User: Protein MIX23 offers a helical surface where a small nonpolar patch lies among charged and polar side chains. How can a minibinder cover that patch while satisfying the groups around it?

The target sequence is MAAPSNQQYLPCDDFMKFQDALKKLRLIDDRIVHALNTTIPTQSFRDKVNVTSECKRLYEEMQISYDQRDKSIRHCIELVNDDVKKLRQRKLEAPDDVEVLRALRKEQTKLRLMQQEMSIEEVVKDRTLKVFYERCRDNYTPPAAPIVL

The starting binder is NSSAARREAAEDVARIARIVFRRVGGQVLENAIDAGDPEIGTEAGRRRNYYIFLDDSTQILNQVLPYFDDEFIRALLEQLIRLLEALLAQQ

Expert: It begins with two helices against the site. Binder I16, I60, V64, Y67 and F68 cover target I120, V123 and V124, while salt bridges reach target R112, E122, D126 and K130. All structures and binding effects here are computed predictions, not measurements.

User: The first candidate combines R15F and D56E. R15, on helix 1, pairs with target D126. D56, on helix 2, pairs with target R112 and hydrogen-bonds to Q116.

Expert: It underperforms badly in silico, giving no reliable complex. Phenylalanine cannot form a salt bridge, and the longer glutamate may overshoot its partners, but either swap could be responsible.

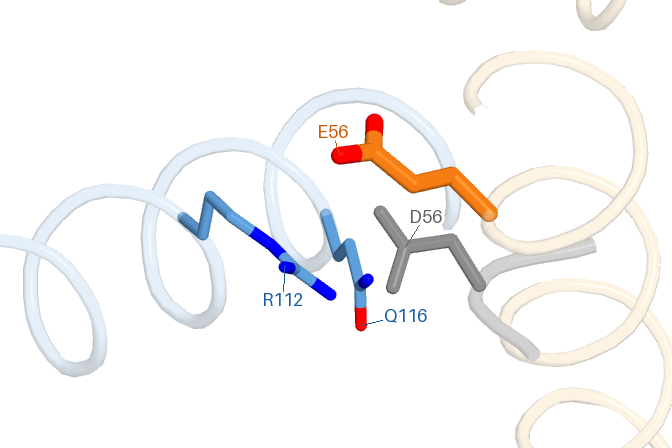
D56E beside target R112 and Q116, with the old side chain gray, the new one orange and target residues blue. These views use one predicted model apiece and draw its polar contacts as dashes; the text goes by what most predictions agree on, which may be fewer bonds.

User: What about E8Y? This helix 1 glutamate pairs with target K130 but lies near the like-charged E134.

Expert: The swap is predicted to be neutral, and the starting design remains the current lead. Tyrosine only grazes target R127. Losing an attraction and a repulsion together may cancel out.

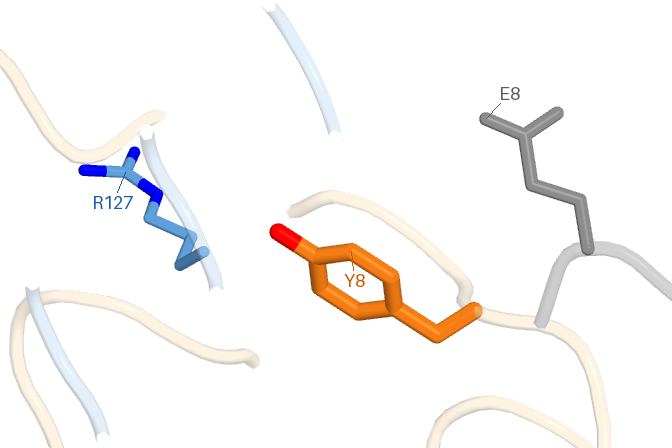
E8Y near target R127, with the old binder overlaid on the new pose.

User: And V24I with Q59D? V24, on helix 1, brushes target S119, while Q59, on helix 2, rests against Q116.

Expert: The pair is predicted to be strongly deleterious, with no dependable pose. Extra bulk at 24 or a charge at 59 might disturb the fit.

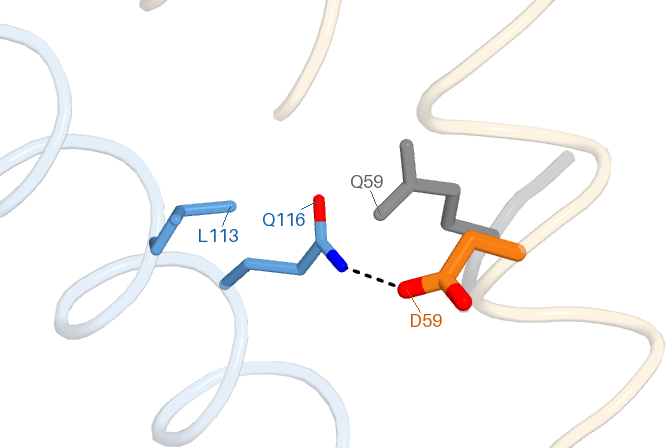
Q59D with target L113 and Q116.

User: N31D and A35D add two acids to helix 1. N31 hydrogen-bonds to target Q115, and A35 skims R88 and Q108.

Expert: This candidate underperforms in silico. D31 loses the hydrogen bond and only grazes target R112, D35 stays marginal, and binder R23 loses its packing against target E122. Neither acid gains a salt bridge, which may leave the losses uncompensated.

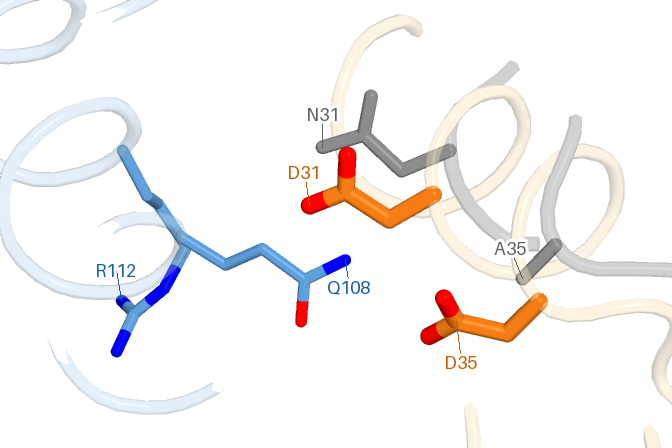
A35D and N31D near target Q108 and R112, with the old binder overlaid on the new pose.

User: How do Q27H and Q59N fare? Q27, on helix 1, lies against target Q115, and Q59 against Q116.

Expert: They outperform the start by a wide margin in silico, giving a new lead. H27 keeps the Q115 contact, while N59 hydrogen-bonds to Q116. The shorter amide may be better placed, though this pairing cannot assign the credit.

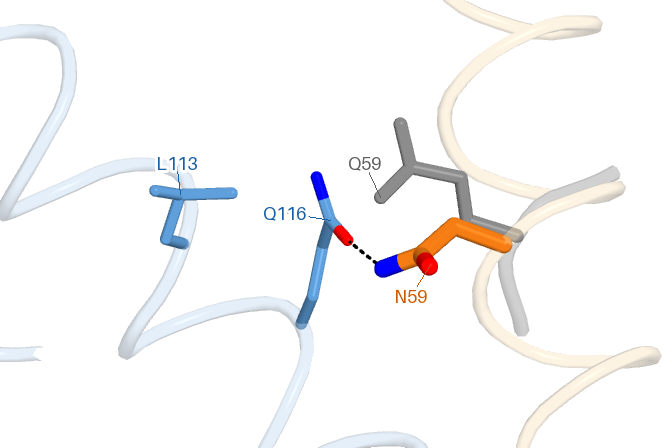
Q59N with target L113 and Q116.

User: On that lead, what of E30Q with D55E? Binder E30, on helix 1, has no lasting target contact, and D55, on helix 2, now only brushes target R112.

Expert: Together they are predicted to be beneficial, and both are carried forward. E55 forms a salt bridge with R112 and Q30 stays unengaged, although binder Q63 loses a hydrogen bond to target K23. Glutamate's reach is a plausible explanation, but removing the charge at 30 could also contribute.

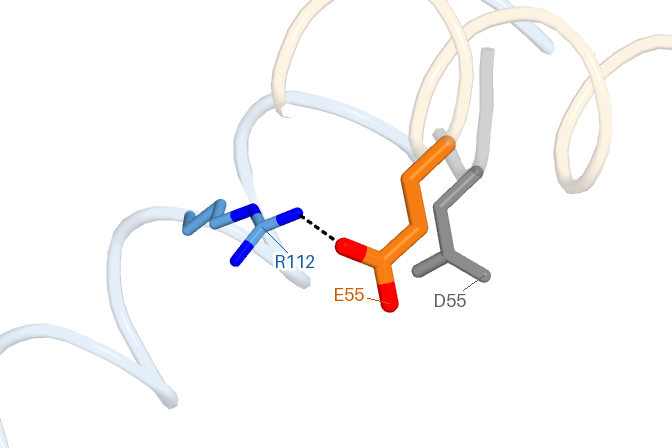
D55E beside target R112.

User: E11R reverses a charge on helix 1, where the glutamate makes no consistent contact with the target.

Expert: It is predicted to be harmless, and the current lead stays. Arginine finds no partner either, so this position probably faces solvent.

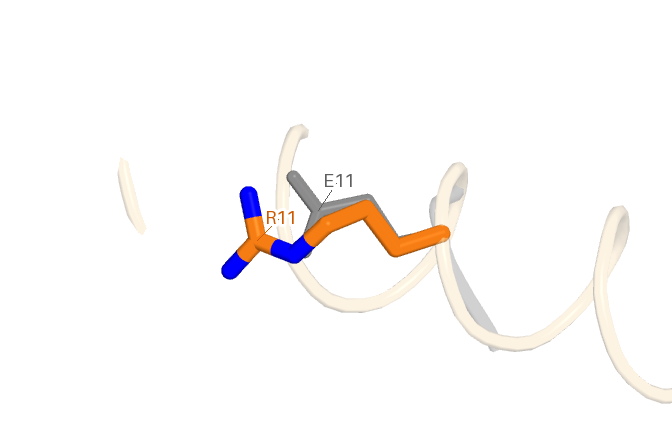
E11R, with no target residue close enough to draw.

User: Consider E55D with F68Y. E55 pairs with target R112, and F68, in the loop after helix 2, lies against V123 and R127.

Expert: The combination is predicted to be harmful. D55 keeps the salt bridge, but Y68 retains only V123. Binder R23, Q63 and V64 also lose contacts with target S119, Q19 and I120, respectively. The added hydroxyl may shift the binder, though the shorter acid could share the blame.

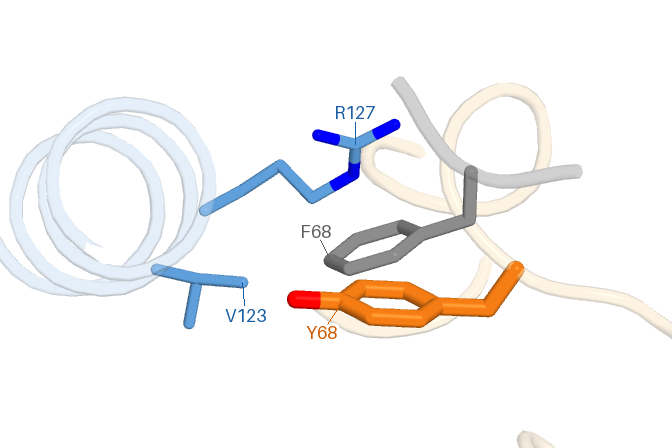
F68Y with target V123 and R127.

User: What does Y67P do? Y67, at the end of helix 2, covers target V124 and R127, with a backbone hydrogen bond to R127.

Expert: It underperforms the current lead in silico. Proline makes no lasting contact, and neighboring F68 leaves target V123 and R127, although binder V64 picks up a backbone bond to R127. Proline probably distorts the helix end that positions the loop.

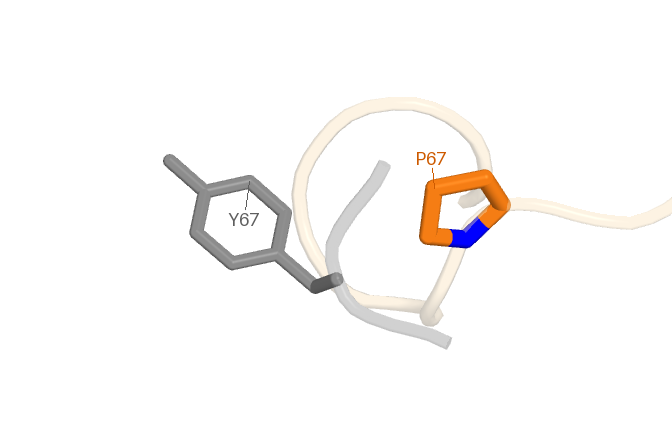
Y67P, with the old binder overlaid on the new pose and no target residue close enough to draw.

User: Take D12Q with I60S. D12, on helix 1, pairs with target K130, and I60, on helix 2, sits against Q116, S119 and I120.

Expert: The predicted effect is neutral, so neither is kept. Both new residues only skim their partners, and binder E8 also loses its K130 bridge. New packing by binder I19, R23 and N59 against target V123, M118 and Q116, respectively, may compensate.

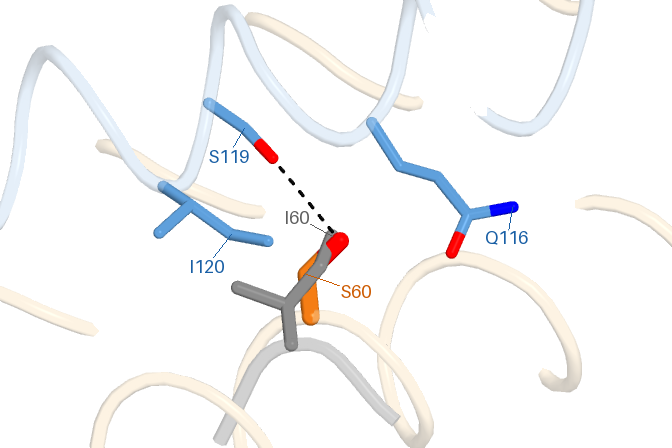
I60S with target Q116, S119 and I120.

User: And I16F with Y67F? I16, on helix 1, touches target V123, while Y67 lies over V124 and R127.

Expert: This candidate is predicted to be severely harmful, and no credible complex emerges. A ring at 16 may crowd V123, although the lost hydroxyl at 67 cannot be ruled out.

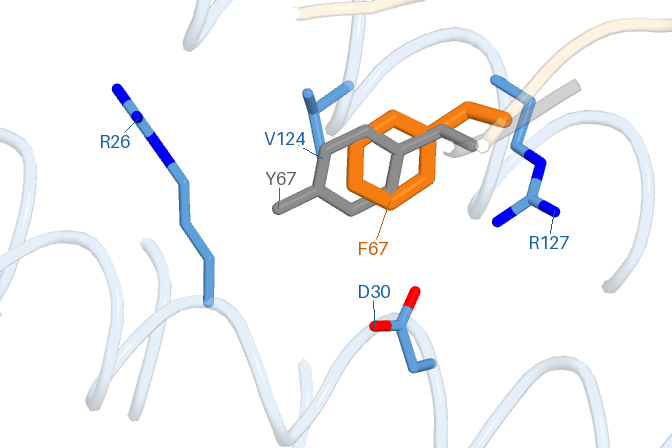
Y67F with target R26, D30, V124 and R127.

User: H27A and F68G remove two rings. H27 meets target Q115, and F68 meets V123 and R127.

Expert: In silico, the pair underperforms heavily. A27 hardly reaches Q115, G68 disengages, and the salt bridges to target K130 disappear. Binder V20 and F72 now touch target S119 and V123, suggesting that the binder resettles without those supports.

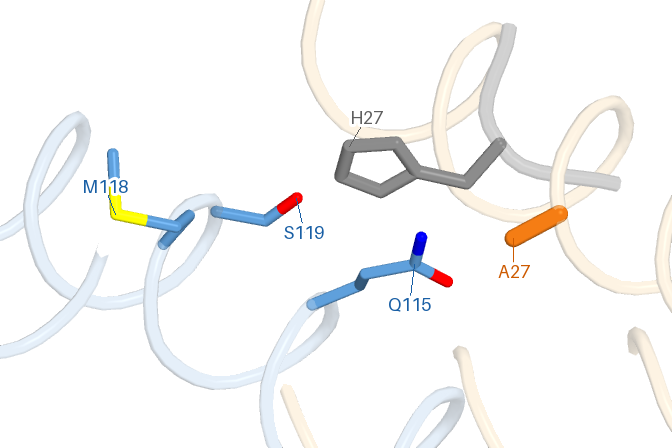
H27A with target Q115, M118 and S119.

User: What about R15Q with Y67K? R15 pairs with target D126 and touches K130, while Y67 contacts V124 and R127.

Expert: They are predicted to be neutral together, leaving the lead unchanged. Q15 only brushes D126, and binder E8 loses its K130 bridge. K67 keeps the backbone bond to R127 and forms a salt bridge with target D30, which may offset the losses.

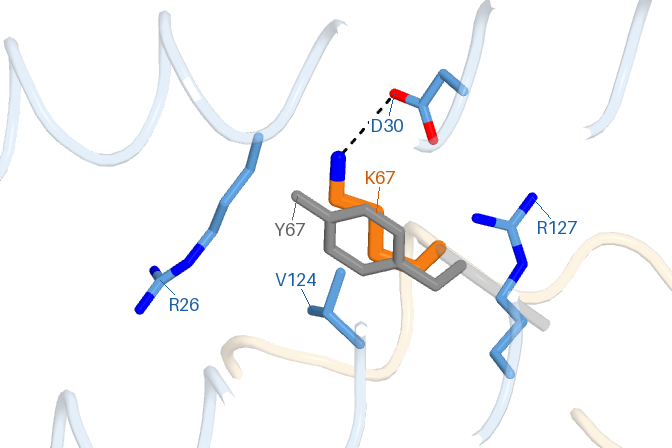
Y67K with target R26, D30, V124 and R127.

User: I16V trims one carbon from a side chain touching target V123.

Expert: The trim is predicted to be harmless but is not adopted. Valine still reaches V123, so a compact branched residue seems sufficient.

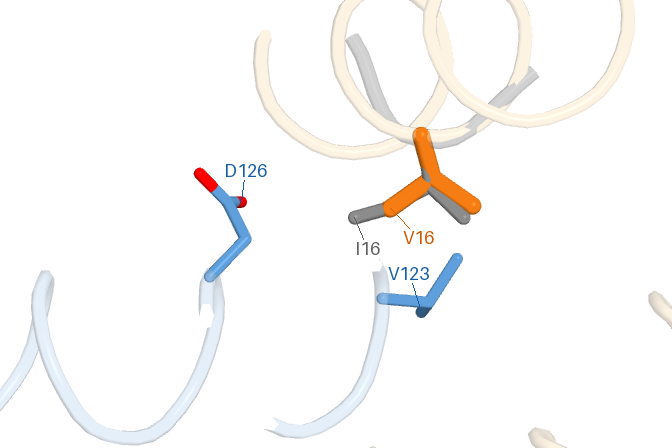
I16V with target V123 and D126.

User: How about D34V? This helix 1 aspartate only grazes target R88 in the current lead.

Expert: The swap is predicted to be deleterious, even though V34 rests against R88 and makes a backbone hydrogen bond to it. The contacts do not explain this. Valine's weak helix preference or the loss of negative charge near arginine might.

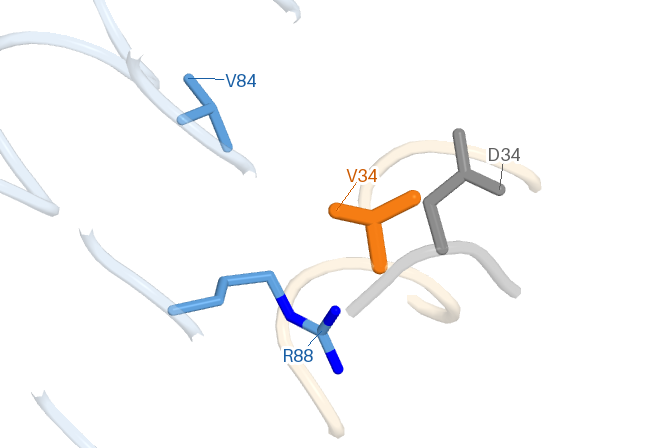
D34V with target V84 and R88.

User: H27Q restores the original glutamine where histidine lies against target Q115.

Expert: It outperforms the current lead in silico and replaces it. Q27 makes the same contact, so the reason is unclear. The result suggests that Q59N drove the earlier paired gain, although the background has since changed.

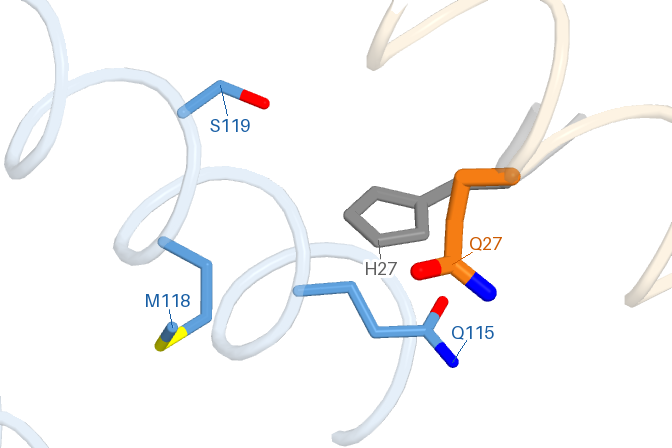
H27Q with target Q115, M118 and S119.

User: Which design is best overall?

Expert: The one carrying E30Q, D55E and Q59N. It far outperforms the start in silico, with a confidently modelled interface.

Its sequence is NSSAARREAAEDVARIARIVFRRVGGQVLQNAIDAGDPEIGTEAGRRRNYYIFLEDSTNILNQVLPYFDDEFIRALLEQLIRLLEALLAQQ

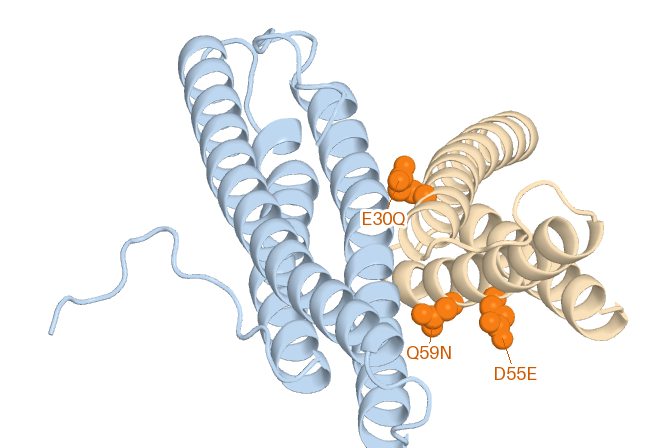
The final complex, with the target pale blue, the binder pale orange and side chains that differ from the start as orange spheres.

User: So what does this target want from a binder?

Expert: The predictions favor nonpolar cover around target V123, with isoleucine or valine at binder 16 and phenylalanine at 68, supported by I19 and V64. Position 67 accepts tyrosine or, alongside R15Q, lysine, both preserving the backbone bond to target R127.

On the polar side, they favor neutral amides, with binder Q27 and N31 facing target Q115 and N59 facing Q116. Binder E55 and D56 supply acids for target R112, and aspartate is preferred to valine at 34. Positions 8 and 11 look tolerant, as do 12, 15 and 60 in the combinations tried.

The predictions argue against proline at 67 and, less certainly because those swaps came in pairs, against a large ring at 16, acids at 31, 35 or 59, and glycine or tyrosine at 68.